Q: The target is an FAD-binding domain-containing protein from Microvirga ossetica, or possibly one domain of it: MSSHSRSNAAHDSLQLLCESTITQIGVNYRGSRLSDGSAGSVRGGDRLPWVTTASSAGEEDDNFAPLRTLKWQVHVYGECGAGIAEACARRGLALHVFPWQAMTARAGLKQGAVYLVRPDGHIGLADPDASPARLEQYLDTRGVQP

The starting binder is an antibody Fv, numbered sequentially along each chain: VH: QVQLTESGPGLVAPSQSLSITCTVSGFSLTSYFIHWVRQPPGKGLEWLVVIWPDGDKYYNSALKSRLSISKDNSKSQVFLKMNSLQTDDTAMYYCAREDDYNYWGQGTTLTVSS VL: DIELTQSPATLSVTPGDSVSLSCRASQSISKYLHWYQQKSHESPRLLIKYAKESLSGIPSRFSGSGSGTDFTLSINSVETEDFGMYFCQQVLLFPLTFGGGTKLEIK

Predicted structure:
């Protein structure tokens, strides 16, 4: 497998499934109001970059796997603070923590940042400071129901 | 067509500072990671630092207190600085672009000697 | 930091021999290992990426195997231009450490 720009047939199929779920002009209208912040090279409104990671046991994981739920979810790449975990629990948001590795850095993802991922696989909030208050304010001001 | 060329002072006295420049052509520094690696004479390779397209950085922790990296995207140049040089900093210094083929410069020799 | 241990330190062979070079990681790095060749007075050249992936322009006699902690670079029927140093590098976690190298020399 080449760098972050290459995927195999299984990953291509998952990516295509996520992309085919939502492709509306109306999403862009609401997406502008739903797009907030940037962390690393990833901005609110961008599609979540696809990345593979290796577990401590050496197994490969894939950050698109949780997107199958088609629900709002939070991703953190690296260490996740207790405040974010608590905020996600209070709001019924799934929290997915992936290891920080060279491959995640290549994908443009910031270590420890909060990425609130929309059901369509686009970023709603990208916050390099991983602020629980900012996450909850985003949800409240935009009426997001996880 | 992708080229990286290192240039530096060659000979530096102990306790002084090193400044080495990597000049690139055939690609944009806003699109690729640049790494610095050194190799003491007759020895192996030591990874030093990487700089992201967006300017973020990660230093080898053993050298972090003495290293800094920066770049000028418009001049296609990456700058490596190292303070408090000692004789065991004598090495060939390489810059490299990270991708499928990992392009390397030819290297520039630094000798730290009184 | 992840340590990489290469063995043997030196391998003396006759052209035409087939050889294997070992790289062992101090913890699992999955497939995230690169192999480099460095001839005298030259910059390193990438031979194999991600443990097993070949590259355009690299002779097919070079191949990689392994995952986790134990990796092997194989050279089938060594040619005279293959003599030099070989390094492994882990590319999973910063700092992206190198092994100490294996010198392939003519017997």
């Amino acid at each position: 497998m080449s760098s972050h720009s290459r995927s195999n047939a299984a990953h291509d199929s998952l990516q295509l499934l996520c992309e085919s779920t939502i492709t509306q002009i109306g999403v862009n209208y609401r997406g502008s109001r739903l797009s907030d912040g940037s962390a690393g090279s990833v901005r609110g409104g961008d599609r979540l970059p696809w990345v593979t990671t290796a577990s401590s046991a050496g197994e490969e994981d894939d950050n698109f796997a949780p997107l199958r739920t088609l629900k709002w979810q939070v991703h953190v790449y690296g260490e996740c603070g207790a405040g974010i975990a608590e905020a996600c629990a209070r709001r019924g948001l799934a929290l997915h923590v992936f290891p920080w590795q060279a491959m995640t850095a290549r994908a443009g993802l910031k270590q420890g940042a909060v990425y609130l991922v929309r059901p369509d696989g686009h970023i709603g909030l990208a916050d390099p400071d991983a602020s629980p208050a900012r996450l909850e304010q985003y949800l409240d001001t935009r009426g997001v129901q996880p | 067509q992708v080229q990286l060329t290192e240039s530096g002072p060659g000979l530096v006295a102990p306790s002084q500072s090193l400044s080495i420049t990597c000049t690139v052509s055939g690609f944009s520094l806003t699109s690729y990671f640049i790494h610095w690696v050194r190799q003491p004479p007759g020895k192996g390779l030591e990874w030093l630092v990487v700089i992201w397209p967006d300017g973020d950085k990660y230093y080898n922790s053993a050298l972090k207190s003495r290293l800094s990296i920066s770049k000028d995207n418009s001049k296609s140049q990456v700058f490596l600085k190292m303070n408090s040089l000692q004789t065991d900093d004598t090495a060939m210094y390489y810059c490299a672009r990270e991708d499928d083929y990992n392009y390397w410069g030819q290297g520039t020799t630094l000798t730290v000697s009184s | 930091d992840i340590e990489l241990t290469q063995s043997p330190a030196t391998l003396s062979v006759t052209p035409g021999d087939s050889v294997s070079l070992s790289c062992r990681a101090s913890q699992s790095i999955s497939k995230y290992l690169h192999w480099y060749q460095q001839k005298s007075h030259e910059s390193p050249r990438l031979l194999i990426k991600y443990a097993k992936e070949s590259l355009s322009g690299i002779p097919s006699r070079f191949s990689g195997s392994g995952s986790g902690t134990d990796f092997t670079l194989s050279i089938n029927s060594v040619e005279t231009e293959d003599f030099g140093m070989y390094f492994c590098q882990q590319v999973l976690l910063f700092p992206l450490t190198f092994g100490g190298g294996t010198k392939l020399e003519i017997k």

What does the site look like?

A: It combines the target's helical Ala102, Met103, Ala105 and Arg106 with nearby loop residues such as Trp100, Gln101 and Lys110, and strand residues including Thr52, Ala54 and Glu60. All structures and effects here are computed, and none is measured.

Q: With the starting design as the baseline, would ordering light-chain Phe94Trp + Leu96Val give me a better binder? Phe94 rests on the target's Ala102 and Ala105, while Leu96 grazes Ala102.

A: No, a much worse one is predicted, with no reliable pose. The small alanines let a ring lie close to the helix, and tryptophan may be too large there, though Val96 could also be responsible.

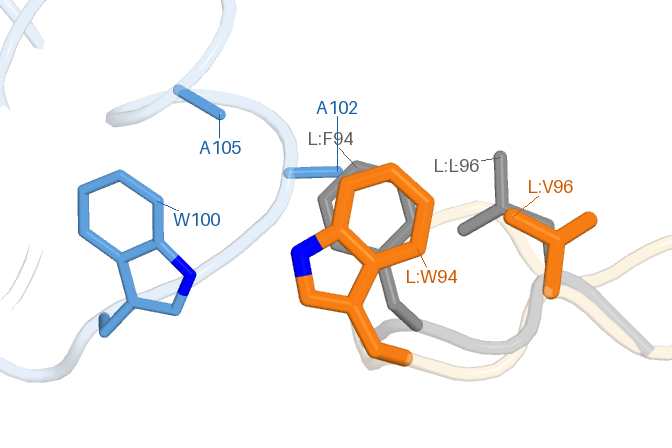
Light-chain Phe94Trp + Leu96Val near target Trp100, Ala102 and Ala105, with old side chains gray, new ones orange and target residues blue. Throughout, dashed lines are the polar contacts of just the one model drawn; only those that persist from model to model count as bonds in the text.

Q: Can you tell me whether heavy-chain Phe33Tyr + Glu98Gly improves or worsens binding? Both original residues lie against the target's Arg106, and Glu98 forms a salt bridge with it.

A: It worsens predicted binding greatly, and the complex is uncertain. Glycine cannot pair with arginine, so the missing charge is a plausible cause.

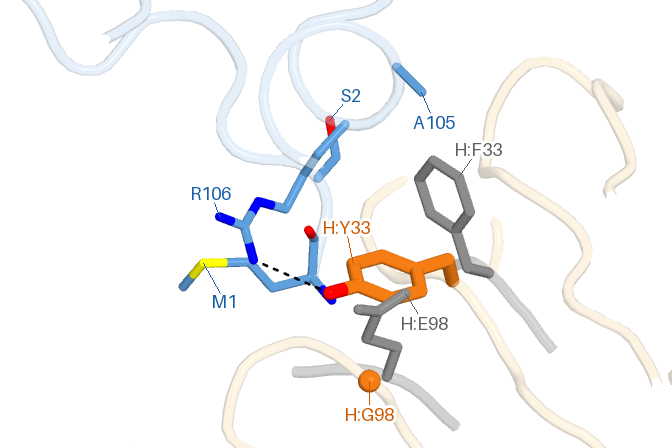
Heavy-chain Phe33Tyr + Glu98Gly near target Ala105 and Arg106.

Q: What is your best estimate for heavy-chain Phe33Tyr + Asp56Ser? Phe33 meets the target's Arg106, and Asp56 pairs with its Lys110.

A: Binding weakens sharply, by this estimate, with no dependable pose. Serine gives up a salt bridge, but both variants carrying Tyr33 fare badly, so its added hydroxyl is also suspect.

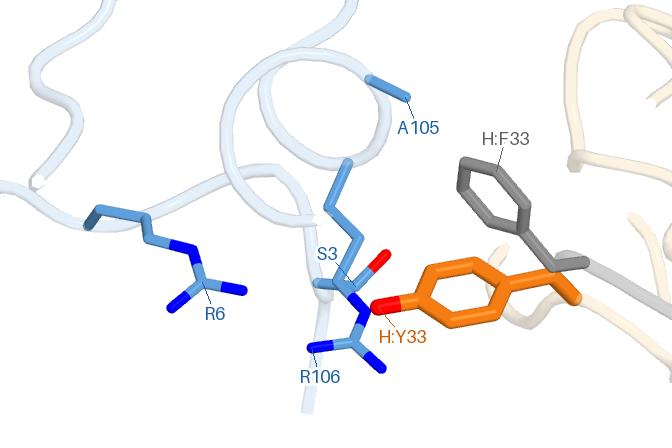
Heavy-chain Phe33Tyr beside target Ala105 and Arg106.

Q: Is light-chain Tyr50Arg + Phe94Tyr harmful or helpful? Tyr50 brushes the target's Arg106, and Phe94 covers Ala102 and Ala105.

A: Very harmful, the prediction suggests, and the binder's placement is unclear. Arg50 might repel the target's arginine, while Tyr94 brings a polar group toward a nonpolar patch.

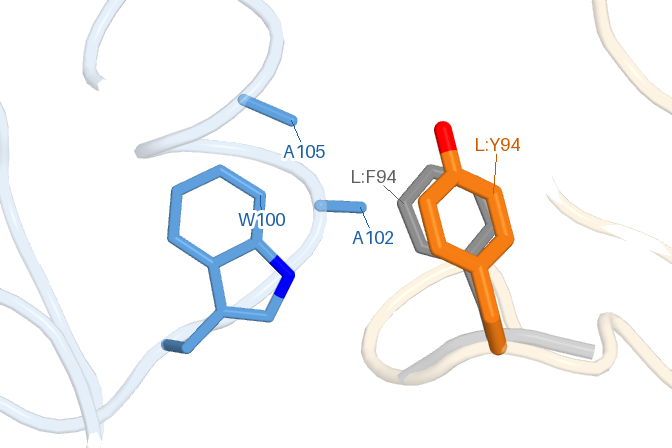
Light-chain Phe94Tyr near target Trp100, Ala102 and Ala105.

Q: Tell me whether heavy-chain Glu98Gly + light-chain Tyr32His gains or loses affinity. Glu98 pairs with the target's Arg106. Tyr32 hydrogen-bonds to Thr52 and Glu60 and lies against Glu60 and Met103.

A: It loses a great deal of predicted affinity and has no trustworthy pose. The salt bridge cannot form, and histidine may be too short to replace tyrosine's hydrogen bonds.

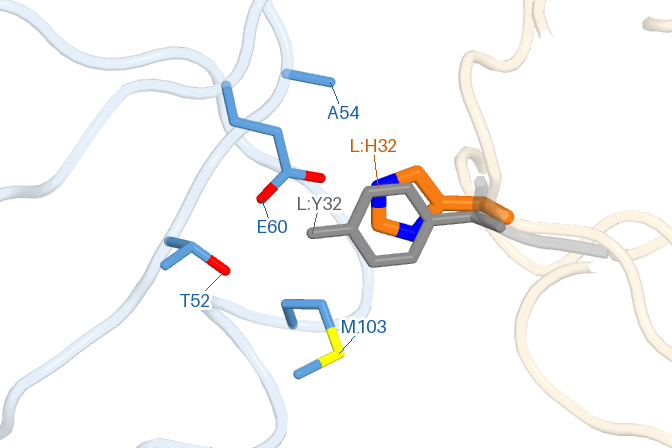
Light-chain Tyr32His near target Thr52, Glu60 and Met103.

Q: Estimate whether light-chain Tyr32Ile + Leu92Met improves, impairs or maintains binding. Tyr32 reaches the target's Thr52, Glu60 and Met103. Leu92 touches Ala54 and Gln101, with a backbone-to-backbone hydrogen bond to Ala102.

A: It is expected to impair binding severely, leaving the pose unresolved. Methionine could still make the backbone bond, whereas isoleucine has no hydroxyl for Glu60, so position 32 seems the likelier problem.

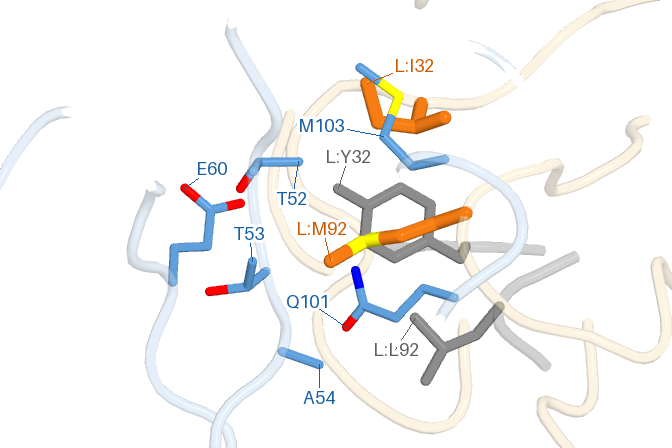
Light-chain Tyr32Ile + Leu92Met near target Thr52, Ala54, Glu60, Gln101 and Met103.

Q: Would heavy-chain Phe33Asp + Asp100Gln give me a better binder? Phe33 leans on the target's Arg106, and Asp100 only skims Ser2 and Ser3.

A: No, a worse one is predicted, without a convincing pose. An acid near arginine sounds attractive, but it may not replace the broad packing surface of a ring. The effect of Gln100 cannot be separated out.

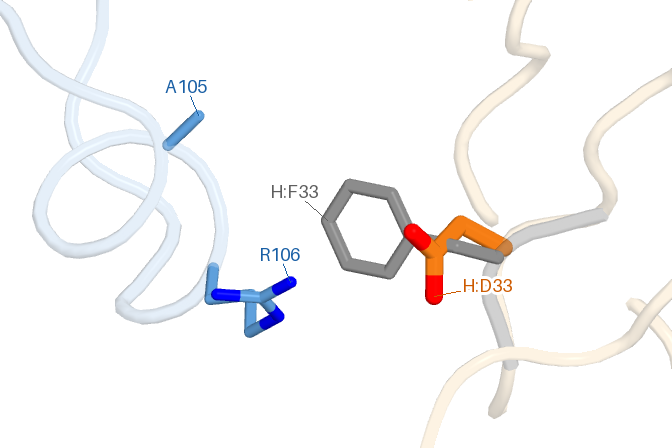
Heavy-chain Phe33Asp beside target Ala105 and Arg106.

Q: Does light-chain Ser30Lys + Phe94Ile improve or worsen binding? Ser30 hydrogen-bonds to the target's Glu60, and Phe94 sits over Ala102 and Ala105.

A: It worsens binding markedly in the model, and no pose is reliable enough to show lysine pairing with Glu60. Branched isoleucine may fit the alanines less well than a flat ring.

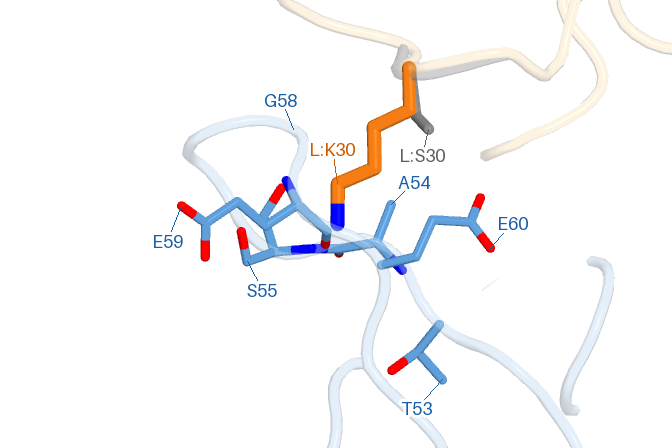
Light-chain Ser30Lys near target Gly58, Glu59 and Glu60.

Q: Could you estimate the effect of light-chain Ser30Gly + Phe94Tyr? These positions again contact the target's Glu60 and its two helical alanines, respectively.

A: Binding is predicted to weaken greatly, with an uncertain complex. Glycine removes the serine hydroxyl. Tryptophan, isoleucine and tyrosine at 94 all appear in losing variants, which suggests a close fit for phenylalanine, though none is tested alone.

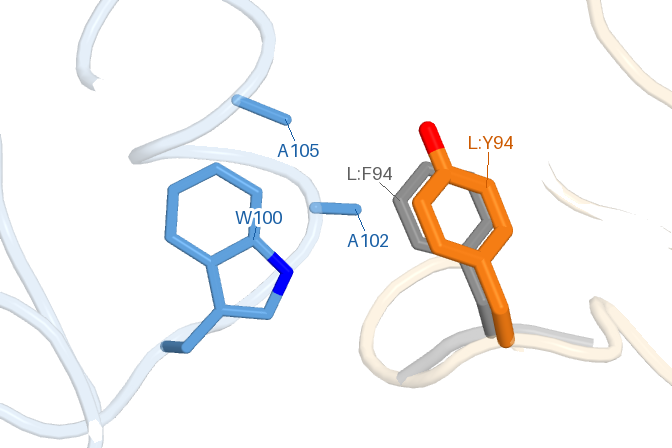
Light-chain Phe94Tyr with target Trp100, Ala102 and Ala105.

Q: Is heavy-chain Glu98Asp + Asp99Leu harmful or helpful? Glu98 packs and pairs with the target's Arg106, while Asp99 has no persistent target contact.

A: Helpful, by the prediction, and this variant becomes the baseline. Asp98 keeps the salt bridge, and Leu99 settles against Ala102, Met103 and Arg106. The gain plausibly comes from adding nonpolar contact with the helix while preserving the charge pair, though the two mutations are not separated.

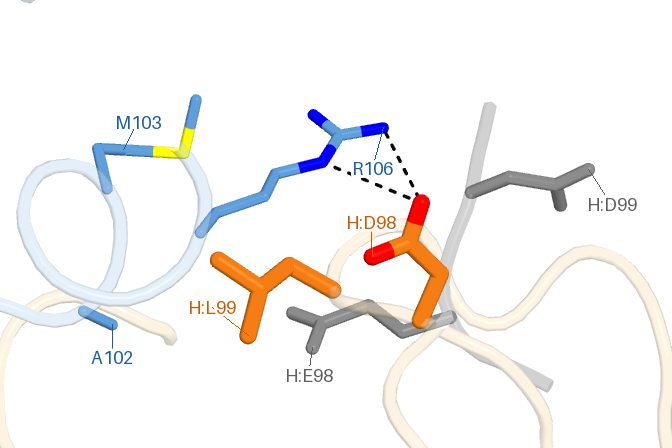
Heavy-chain Glu98Asp + Asp99Leu with target Ala102, Met103 and Arg106.

Q: Tell me whether heavy-chain Leu99Phe + light-chain Leu93Pro gains or loses affinity. Leu99 meets the target's Ala102, Met103 and Arg106, and Leu93 touches Gln101.

A: It loses heavily in predicted affinity and finds no clear pose. Phenylalanine may crowd the helix, or proline may distort the loop that holds light-chain Leu92 and Phe94.

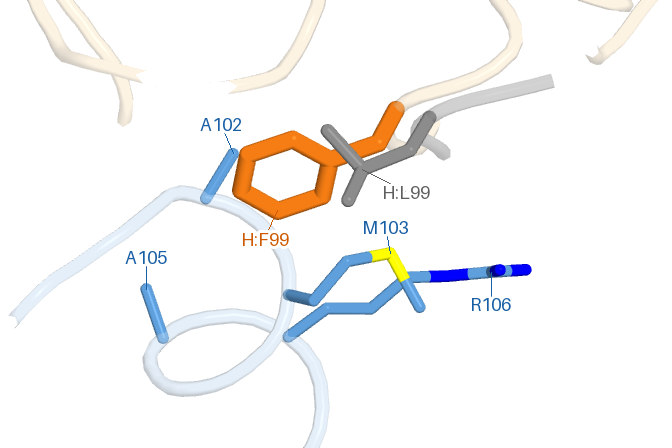
Heavy-chain Leu99Phe near target Ala102, Met103 and Arg106.

Q: Estimate what light-chain Ser30Leu + Tyr32Ser does to binding. Both original residues hydrogen-bond to the target's Glu60, and Tyr32 also contacts Thr52 and Met103.

A: The model indicates serious impairment and an unreliable pose. Leucine's side chain cannot hydrogen-bond, and serine has far less reach than tyrosine, so Glu60 may lose both partners.

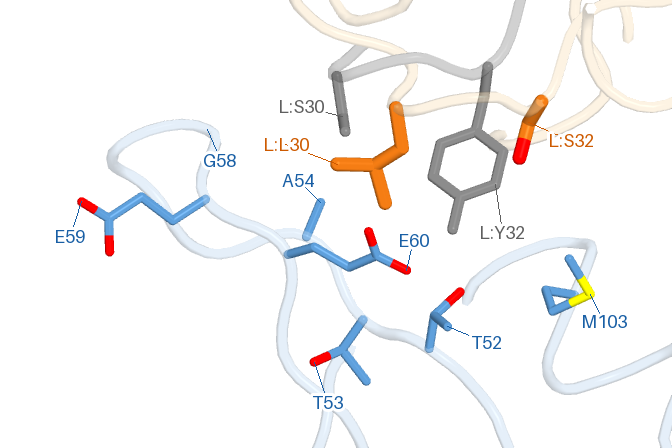
Light-chain Ser30Leu + Tyr32Ser near target Thr52, Glu60 and Met103.

Q: Would ordering light-chain Ser30Trp + Val91Ile give me a better binder? Ser30 bonds to the target's Glu60, and Val91 makes only glancing contact with Ala102.

A: No, a worse one is expected. The pose shifts, and Trp30 lies against Ala54, Gly58, Glu59 and Glu60, hydrogen-bonding to the Gly58 backbone. Ile91 still just grazes Ala102. The added contacts do not explain the loss, although the shift may compromise the fit elsewhere.

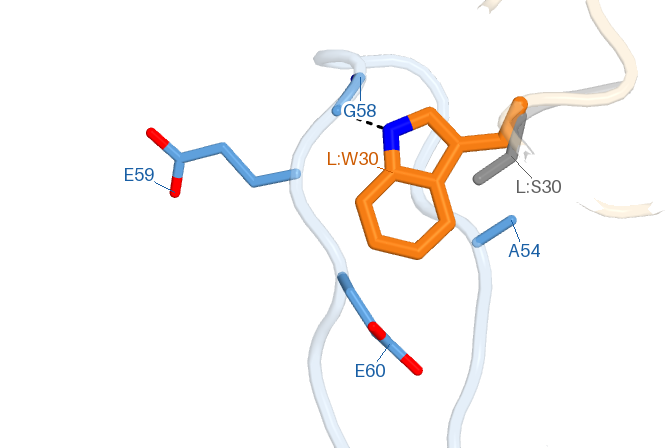
Light-chain Ser30Trp with target Ala54, Gly58, Glu59 and Glu60.

Q: Can you tell me whether heavy-chain Asp54Glu + Leu99Trp improves or worsens binding? Asp54 brushes the target's Gly40 and Ser41, and Leu99 rests on Ala102, Met103 and Arg106.

A: It worsens predicted binding greatly, and the binder moves. Glu54 packs against Gly40 and Ser41 and hydrogen-bonds to the latter. Trp99 meets Ala105 and Arg106, while light-chain Tyr32 gains packing on Thr52 and Tyr50 packs and hydrogen-bonds with Arg106.

However, heavy-chain Phe33 loses Ala105 and Arg106, and the Asp98 salt bridge breaks. The bulky tryptophan probably displaces contacts worth more than those gained.

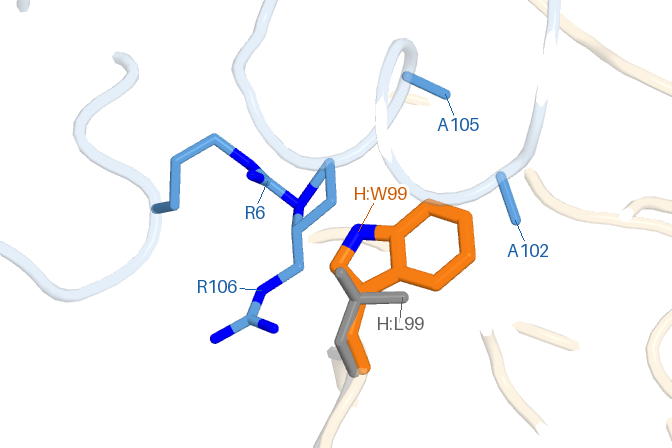
Heavy-chain Leu99Trp with target Ala102, Ala105 and Arg106.

Q: What is your best estimate for light-chain Tyr32Asn + Tyr50Ala? Tyr32 contacts the target's Thr52, Glu60 and Met103, while Tyr50 lightly touches Met103 and Arg106.

A: Binding weakens drastically, by this estimate, with no credible pose. Like histidine, isoleucine and serine, asparagine probably cannot both reach Glu60 and cover Met103. Losing the Tyr50 ring may add to the damage.

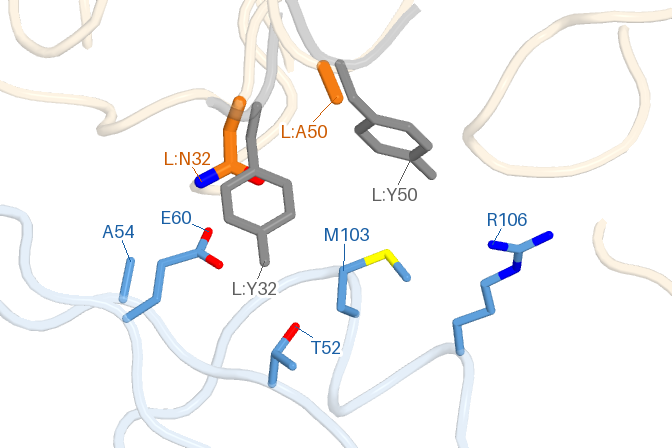
Light-chain Tyr32Asn + Tyr50Ala near target Thr52, Glu60, Met103 and Arg106.

Q: Is heavy-chain Trp52Leu + Tyr58Glu harmful or helpful? Trp52 lies against the target's Trp100 and Ala105, and Tyr58 makes no lasting contact.

A: Very helpful, according to the prediction, so this variant becomes the baseline. Leu52 keeps only the Ala105 contact, Glu58 hydrogen-bonds to Trp100, and heavy-chain Asp54 now packs against Gly40. The smaller leucine may make room for glutamate to reach Trp100, but neither mutation can take the credit alone.

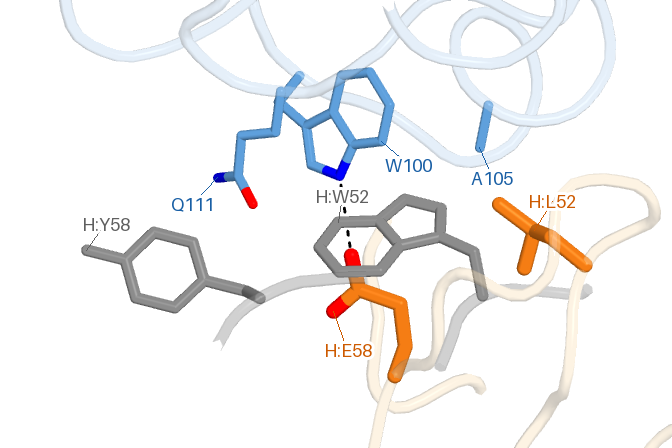
Heavy-chain Trp52Leu + Tyr58Glu with target Trp100, Ala105 and Gln111.

Q: Which design is best overall?

A: The one carrying heavy-chain Trp52Leu + Tyr58Glu + Glu98Asp + Asp99Leu, with the light chain unchanged. It is predicted to bind far better than the start, with a confidently modelled interface: VH: QVQLTESGPGLVAPSQSLSITCTVSGFSLTSYFIHWVRQPPGKGLEWLVVILPDGDKEYNSALKSRLSISKDNSKSQVFLKMNSLQTDDTAMYYCARDLDYNYWGQGTTLTVSS VL: DIELTQSPATLSVTPGDSVSLSCRASQSISKYLHWYQQKSHESPRLLIKYAKESLSGIPSRFSGSGSGTDFTLSINSVETEDFGMYFCQQVLLFPLTFGGGTKLEIK

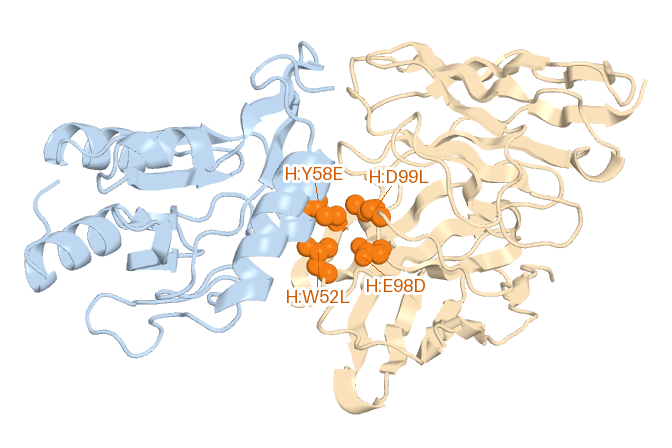
The whole final complex, with the target pale blue, the binder pale orange and side chains that differ from the start as orange spheres.

Q: What does this target want from a binder?

A: The predictions favor nonpolar cover for the target's helix, with polar partners around it. Heavy-chain Phe33 lies over Ala105 and Arg106, with leucines at 52 and 99 against Ala105 and Ala102. Heavy-chain acids serve the polar groups: Asp98 pairs with Arg106, Asp56 pairs with Lys110, and Glu58 hydrogen-bonds to Trp100.

In the light chain, they favor Phe94 over the two alanines and Tyr32 spanning Glu60 and Met103. Leu92 and Leu93 rest on Gln101, with the Leu92 backbone bonded to Ala102.

They argue against removing the charge at heavy-chain 56 or 98, putting a large ring at heavy-chain 99, or replacing heavy-chain Phe33 or light-chain Ser30, Tyr32 or Phe94. Since every variant changes two residues, these preferences remain inferences.